Editing a minibinder against a bacterial N-acetyltransferase

The target was an N-acetyltransferase from a Betaproteobacteria bacterium.

Target sequence: MNSSWELDIEFASLNDCDAIAELHARSWKEAYRGMLSDHYLDYKVDDDRLQTWRSRFAKPKYNQKVICARKSQEIVAFACAFFCDDDEHGTFIDNLHVAAECRNQGLGAVLVRRVINMSIEQYEESRVFLWVLASNQSAISFYERIGGTRIEEAYWTPPDGGNYLKYRYVWNRLQNGKK

Starting binder sequence: MELTEEEEEFYNLLKALGFTNEEEIDALMEYYRKYGKDDYAAFLFAAIDFFFYLKENGISASKSSISRFFKQ

Predicted structure:
């Protein structure tokens, strides 16, 4: 493939830690304004995401993988997944973020599909899920457009100390024939 | 060329993935229009699978490989 303006999809390494943390924090400030507390987003999120990612790279879980999309050596999107993390729902996508300047180009779908294919091919697990805030209609519309199905609600207590309704979205929920 | 929102998304995905040959991009857009409109999610995922297939095997798209892949 020609590499000019091309998307490189690679596993993250330790050298990517700070770039991922910065993108994560920036994405939360942009996407969760009006959903998470302003105090957290304005004063806490940068350091909190940096500490979270440094911990994840220093002591990764066995089933943890971080996949990055790069343009011109710059990380423009990433997904953090925990393979076979839930006995009932399979592989968990914990984070999925695309830089604002690269949105609406299908990069989120690329990362979701990459996780699904890795889950099937390497872990024999076709079920993949994530959680999305109920108030995040943009993300909900996106997940539904790429075939995700809402099956459950629960509550999330993020680092701002609030308590927010979230939905579980799944792909391939019917693999074991229970329906 | 006038594109629907889904067609524009697909076109932008192809460009972001690095498809630069406009004849091949047009062929992929044509197959999307013929076969992908009934199930956008499934077709989008099939196109992403084709991208990774080409990348993993170090091959370029061709009209025959595109037709074969997206018809089955």
């Amino acid at each position: 493939m020609n590499s000019s303006w091309e998307l490189d999809i690679e596993f993250a390494s330790l050298n990517d830690c700070d770039a991922i943390a910065e993108l994560h924090a920036r994405s939360w400030k942009e996407a969760y304004r009006g959903m998470l507390s302003d105090h957290y987003l304005d004063y806490k999120v940068d350091d909190d995401r940096l500490q979270t990612w440094r911990s994840r790279f220093a002591k990764p879980k066995y089933n943890q993988k971080v996949i990055c999309a790069r343009k011109s050596q710059e990380i423009v999107a990433f997904a953090c997944a925990f393979f076979c993390d839930d006995d009932e729902h399979g592989t968990f996508i914990d984070n999925l973020h695309v830089a604002a300047e690269c949105r609406n180009q299908g990069l989120g779908a690329v990362l979701v599909r990459r996780v699904i294919n890795m889950s099937i091919e390497q872990y024999e697990e076709s079920r993949v899920f994530l959680w999305v805030l109920a108030s995040n209609q943009s993300a909900i519309s996106f997940y539904e457009r790429i075939g995700g199905t809402r099956i459950e609600e629960a509550y999330w207590t993020p680092p701002d100390g609030g308590n927010y309704l979230k939905y579980r979205y799944v792909w391939n929920r019917l693999q074991n024939g229970k329906k | 060329m006038e594109l629907t929102e889904e067609e524009e998304e697909f076109y932008n995905l192809l460009k972001a993935l690095g498809f630069t040959n406009e004849e091949e991009i047009d062929a992929l857009m044509e197959y999307y229009r013929k076969y992908g409109k009934d199930d956008y999610a499934a077709f989008l995922f099939a196109a992403i699978d084709f991208f990774f297939y080409l990348k993993e095997n170090g091959i370029s798209a061709s009209k025959s490989s595109i037709s074969r892949f997206f018809k089955q």

All structures and binding effects described here came from computation rather than experiment.

The first candidate combined A16I, F51W and S65L. Binder Ala16, in helix 1, grazed the target's Leu7, Lys71, Gln105 and Leu107. Binder Phe51, in helix 3, only just reached target Leu7, and binder Ser65, in helix 4, had no lasting contact with the target. The combination was predicted to be beneficial and became the parent sequence. Ile16 now rested against target Cys102 and Trp51 spread across target Trp5, Leu7 and Ile9, while Leu65 stayed out of the interface. The larger side chains at 16 and 51 may have filled loosely packed space, although no single edit could be credited.

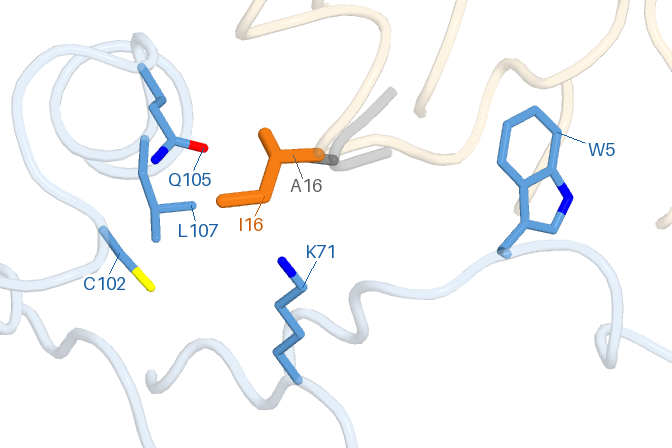
The A16I edit, with the old side chain in gray, the new one in orange, and target Trp5, Lys71, Cys102, Gln105 and Leu107 in blue. Each close-up shows one of several predicted models, with close polar atoms joined by dashes; the text counts only contacts that most of the models share.

The second candidate carried D49E in helix 3, where binder Asp49 formed a salt bridge with target Arg113 and a hydrogen bond to target Asn117. This edit was predicted to be neutral and was not kept. Glu49 preserved both interactions and also lay against Arg113, with some reshuffling of nearby packing. The site appeared to tolerate an extra methylene group when the carboxylate remained.

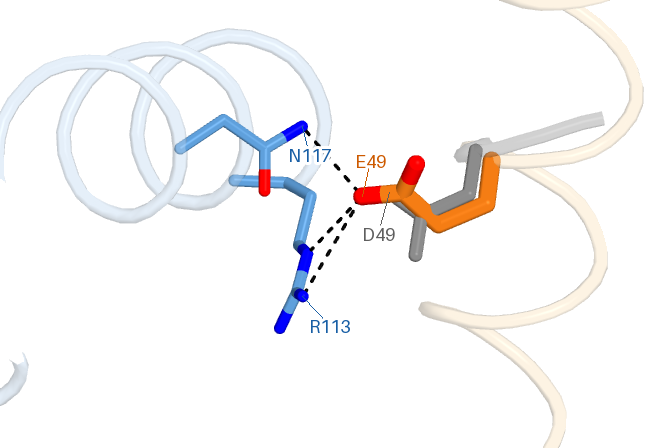
The D49E edit beside target Arg113 and Asn117.

Next came E9W, A41E and F45W. In helix 1, binder Glu9 made a salt bridge with target Arg145. In helix 3, binder Ala41 touched target Ile146, and binder Phe45 sat among target Arg113, Ile116, Ile146 and Trp171. The predicted effect was neutral, so the parent sequence stood. Trp9 lay against target Gly106 and Arg145, Glu41 met target Gly147, and Trp45 kept target Arg113 and Ile146 while exchanging Ile116 and Trp171 for Ala109. New packing may have offset the salt bridge and other contacts that were lost.

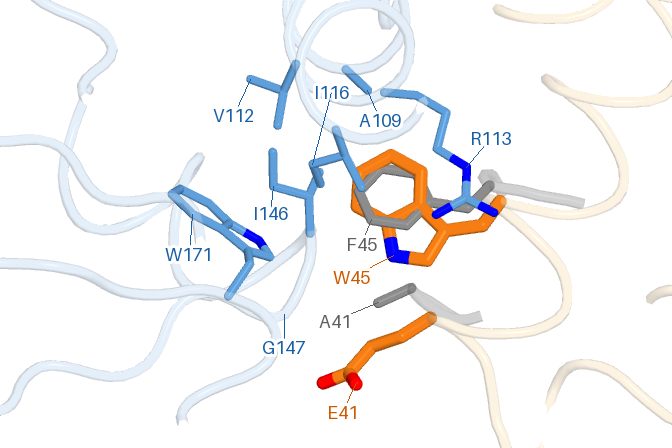
The F45W and A41E edits with target Ala109, Arg113, Ile116, Ile146, Gly147 and Trp171.

The fourth candidate placed I48M, F52L and E56L along one face of helix 3. Binder Ile48 nestled against target Ala109, Val110 and Arg113, binder Phe52 covered target Ile9, Val110 and Arg114, and binder Glu56 formed a salt bridge with that same Arg114. Together the edits were predicted to be strongly deleterious, and they were discarded. The binder could no longer be placed reliably on the target, so its new contacts were unknown. Replacing a branched side chain, an aromatic ring and a charge at once probably spoiled the fit against the target's helix.

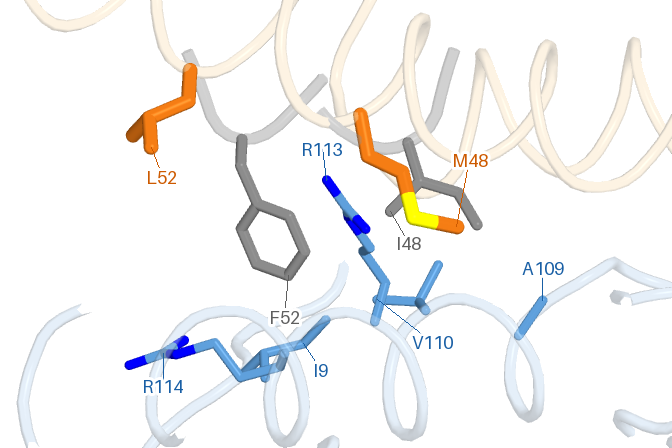
The I48M and F52L edits with target Ile9, Ala109, Val110, Arg113 and Arg114.

D49H changed only the binder aspartate that paired with target Arg113 and Asn117. It was predicted to be strongly deleterious and was dropped. His49 kept the hydrogen bond to Asn117 but made no salt bridge, and farther away the binder's Asn12, Trp51 and Leu54 lost contact with the target's Gln105, Leu7 and Trp5, respectively. Histidine is mostly uncharged at neutral pH. Set beside the tolerated glutamate, this result suggested that negative charge mattered here and that the hydrogen bond alone was not enough.

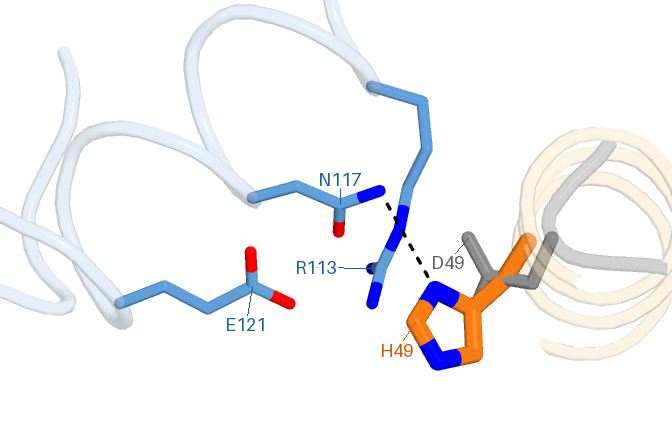
The D49H edit near target Arg113, Asn117 and Glu121.

The sixth candidate joined I16V, L54F and E56D. In the parent sequence, Ile16 touched target Cys102, Leu54 in helix 3 leaned on target Trp5, and Glu56 paired with target Arg114. The set was predicted to be neutral and was not carried forward. Val16 settled against target Leu7 and Gln105, and binder Asn12 gained a hydrogen bond to the backbone of target Asn104. Neither Phe54 nor the shorter Asp56 held a stable contact. The original interactions at 54 and 56 therefore seemed either modest in value or replaceable by gains elsewhere.

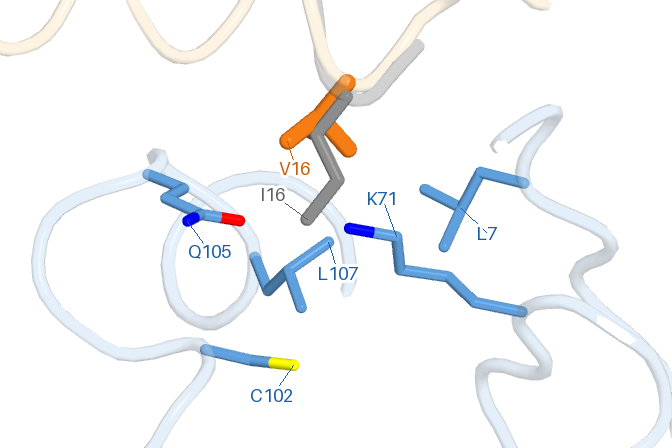
The I16V edit among target Leu7, Lys71, Cys102, Gln105 and Leu107.

E6W altered a glutamate in binder helix 1 that lay against target Arg145. Its effect was predicted to be neutral, leaving the parent sequence unchanged. Trp6 lay against the same arginine, while binder Trp51 and Leu54 lost their packing with target Trp5. An indole ring can stack on arginine, so one acceptable partner may simply have replaced another.

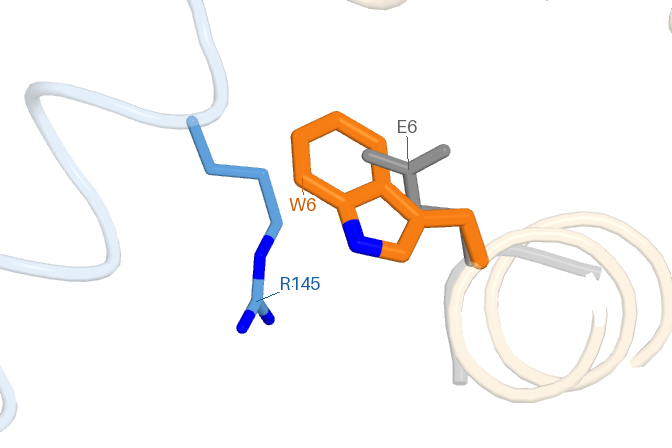
The E6W edit next to target Arg145.

The eighth candidate contained F45K, I48V and I59Y. Binder Phe45 occupied the patch formed by target Arg113, Ile116, Ile146 and Trp171, and binder Ile48 covered target Ala109, Val110 and Arg113. Ile59, in a binder loop, only brushed target Trp5. This candidate was predicted to be strongly deleterious and was rejected. No dependable bound arrangement emerged. Lysine would have brought a positive charge into a largely hydrophobic site beside an arginine, and valine would have filled less space than isoleucine. Either could have contributed, and a role for the tyrosine could not be excluded.

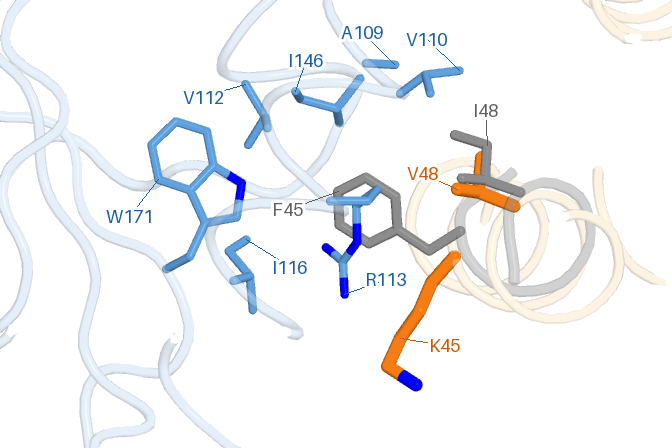
The F45K and I48V edits with target Ala109, Val110, Arg113, Ile116, Ile146 and Trp171.

N12H replaced an asparagine in binder helix 1 that touched target Gln105. The swap was predicted to be neutral and was not retained. His12 touched the same glutamine, suggesting that either polar side chain could serve at this position.

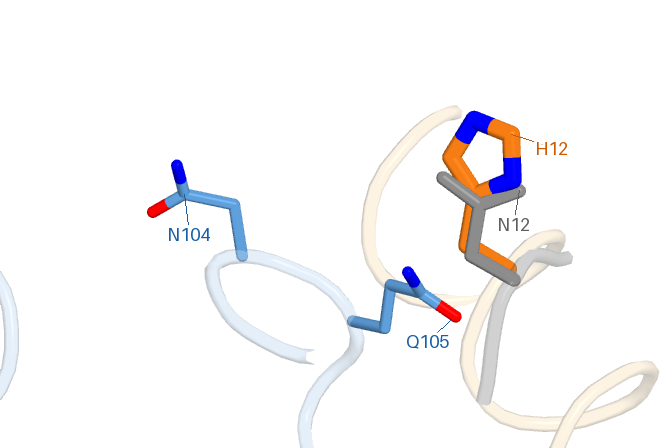
The N12H edit beside target Asn104 and Gln105.

The tenth candidate brought together L13F, I16A and W51Y. Binder Leu13 sat on target Gly106 and shared a backbone hydrogen bond with target Gln105. Binder Ile16 met target Cys102, and binder Trp51 spanned target Trp5, Leu7 and Ile9. These edits were predicted to be neutral overall, and the parent sequence stayed in place. Phe13 remained on Gly106 without the hydrogen bond, Ala16 touched Gln105, and Tyr51 had no persistent contact. The contacts did not explain why these losses cost so little. The result was a caution against attributing the first candidate's predicted gain to Ile16 or Trp51 alone.

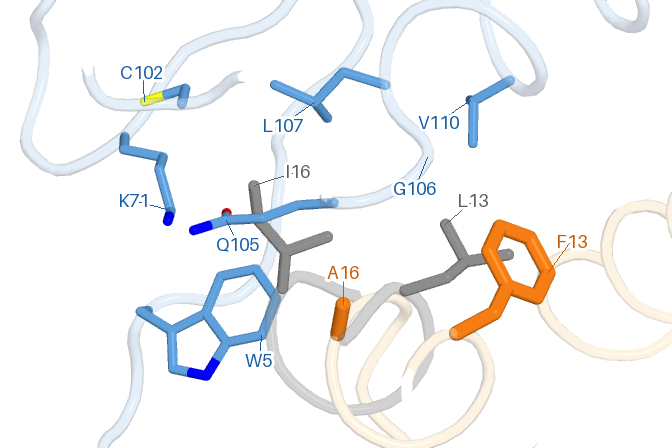
The I16A and L13F edits with target Cys102, Gln105, Gly106, Leu107 and Val110.

I48M, D49N and E56L followed, all in binder helix 3. Ile48 had fitted against target Ala109, Val110 and Arg113, Asp49 had bonded with target Arg113 and Asn117, and Glu56 had paired with target Arg114. The predicted outcome was strongly deleterious, and none of the edits was kept. The complex was too uncertain to show new contacts. Asparagine resembles aspartate in shape but lacks its charge, so the result agreed with D49H, although the methionine and the loss of a second acid could also have mattered.

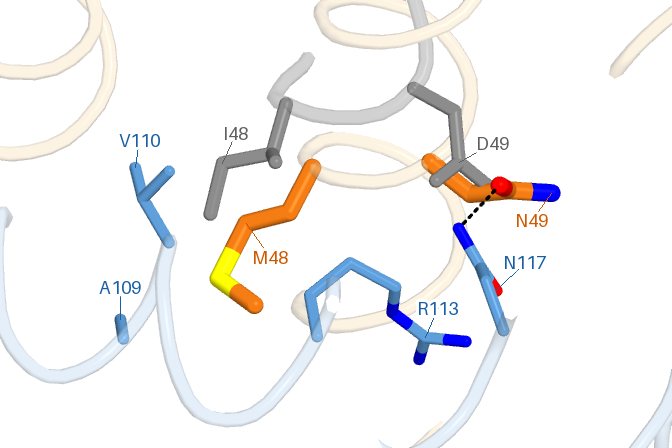
The I48M and D49N edits with target Ala109, Val110, Arg113 and Asn117.

The twelfth candidate carried F19S, I48F and D49E. Binder Phe19 lay in a loop without a consistent target contact, while binder Ile48 and Asp49 engaged the target helix around Arg113. The trio was predicted to be strongly deleterious and was set aside. It gave no trustworthy placement of the binder. Because D49E alone had been neutral, suspicion fell on the other edits. Phenylalanine may have been too bulky at 48, or serine at 19 may have removed hydrophobic support from the binder's own fold.

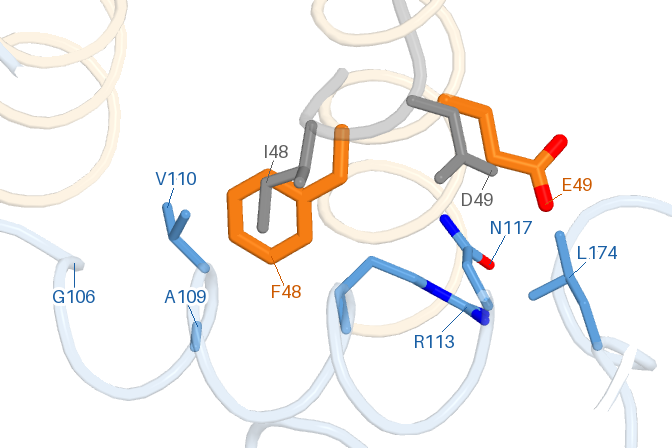
The I48F and D49E edits with target Gly106, Ala109, Val110, Arg113, Asn117 and Leu174.

D38K reversed the charge of a residue in binder helix 2 that had no regular contact with the target. It was predicted to be beneficial and entered the parent sequence. Lys38 made no regular contact either, so direct interactions did not account for the gain. A change in the binder's internal or long-range electrostatics was one possibility.

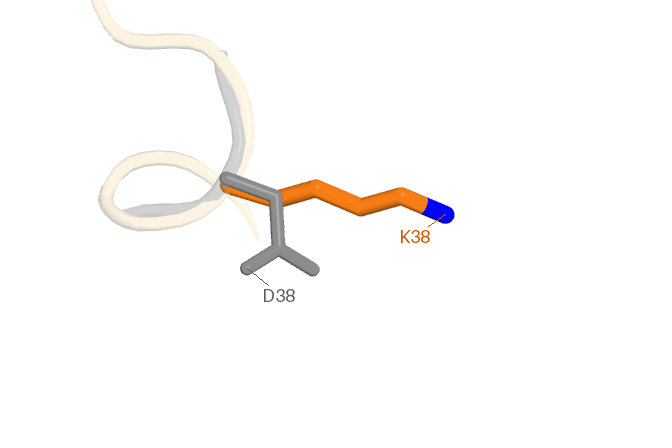
The D38K edit, with no target residue near enough to be drawn.

The fourteenth candidate combined Y32F, L44I and F69K. Binder Leu44, in helix 3, pressed on target Ala109, whereas binder Tyr32 in helix 2 and Phe69 in helix 4 had no sustained target contact. Predicted to be beneficial, this candidate became the parent sequence. Ile44 only skimmed Ala109, Phe32 and Lys69 remained outside the interface, and binder Lys55 gained packing against target Trp5. The edits may have adjusted how the binder's helices sat together, but the contacts offered no clear explanation and the individual effects were not separated.

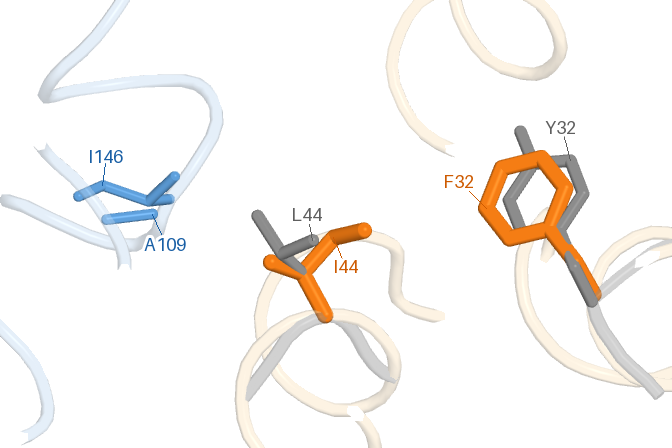
The L44I and Y32F edits with target Ala109 and Ile146.

N12T, L13F and K55M were then tried together. Binder Asn12 lightly touched target Asn104 and Gln105, and binder Leu13 sat on target Gly106. Binder Lys55, in helix 3, lay against the target's Trp5 and Asp8, forming a salt bridge with Asp8 and a hydrogen bond to the backbone of target Leu7. The candidate was predicted to be neutral and was not adopted. Thr12 lost contact, Phe13 reached target Val110 as well as Gly106, and Met55 rested on target Trp5 and Ile9. Added hydrophobic packing may have balanced the loss of the lysine's polar bonds.

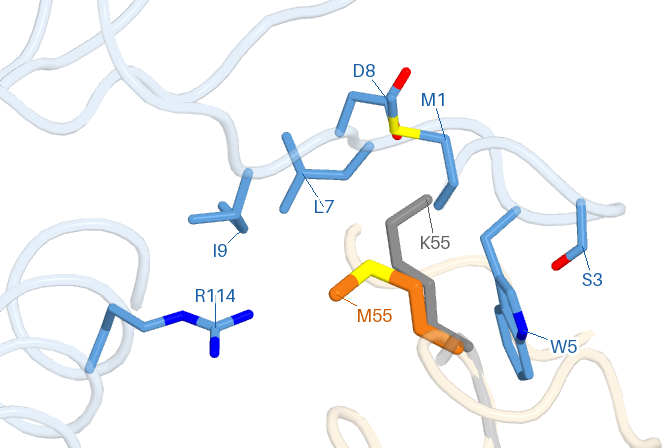
The K55M edit with target Trp5, Leu7, Asp8, Ile9 and Arg114.

S60K replaced a serine in a binder loop that formed a hydrogen bond with target Asn2. This edit was predicted to be neutral and was left out. Lys60 found no stable partner, which suggested that the hydrogen bond, made between two loops, had contributed little.

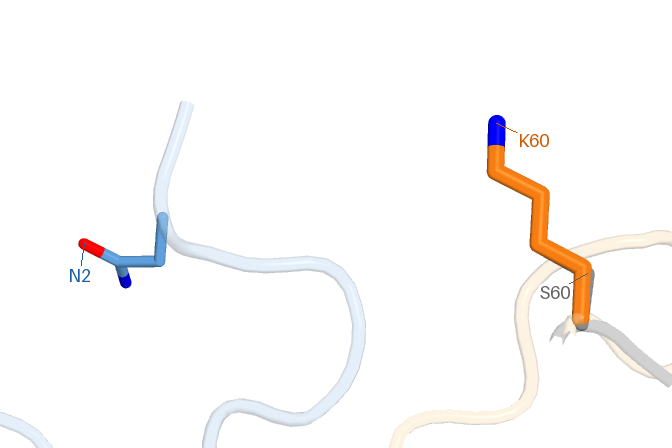
The S60K edit near target Asn2.

The best design overall was the fourteenth candidate, which carried A16I, Y32F, D38K, L44I, F51W, S65L and F69K. Together these edits were predicted to be strongly beneficial relative to the starting binder, and the interface was modelled with confidence.

Final binder sequence: MELTEEEEEFYNLLKILGFTNEEEIDALMEYFRKYGKKDYAAFIFAAIDFWFYLKENGISASKSLISRKFKQ

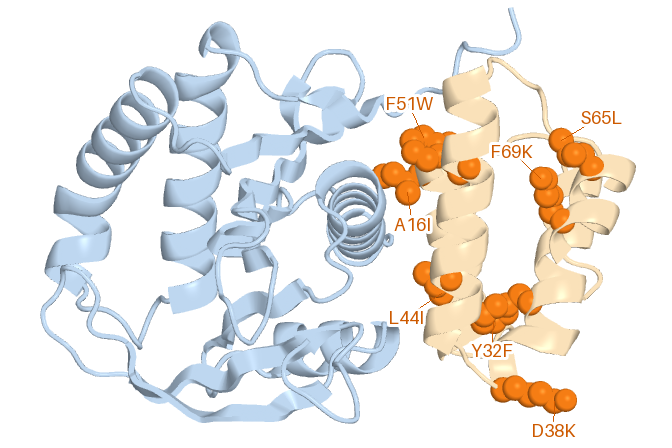
The whole final complex, with the target in pale blue, the binder in pale orange and the side chains that differ from the start as orange spheres.

For this target, the predictions favored a binder whose helix 3 laid hydrophobic and acidic side chains along the target helix from Ala109 to Asn117. The clearest preference was for a carboxylate at binder position 49, either aspartate or glutamate, facing target Arg113. Around it, they favored an aromatic residue at 45 against target Ile146, isoleucine at 48 against target Ala109 and Val110, and phenylalanine at 52 against target Ile9, Val110 and Arg114. Those hydrophobic preferences were less certain because the positions were only ever edited alongside others.

The surrounding contacts were more forgiving. Binder Trp51, Leu54 and Lys55 covered the target segment from Trp5 to Ile9, binder Leu13 and Ile16 met target Gln105 to Leu107, and binder Glu9 and Glu56 paired with target Arg145 and Arg114, respectively. Each of these binder residues was replaced in at least one neutral candidate. Positions outside the interface also deserved attention, as the predicted gain from D38K showed. Above all, the predictions favored keeping the centre of helix 3 intact, and argued against removing the negative charge at 49 and against combinations that put lysine at 45, changed the size or shape of Ile48, or took away the ring at 52.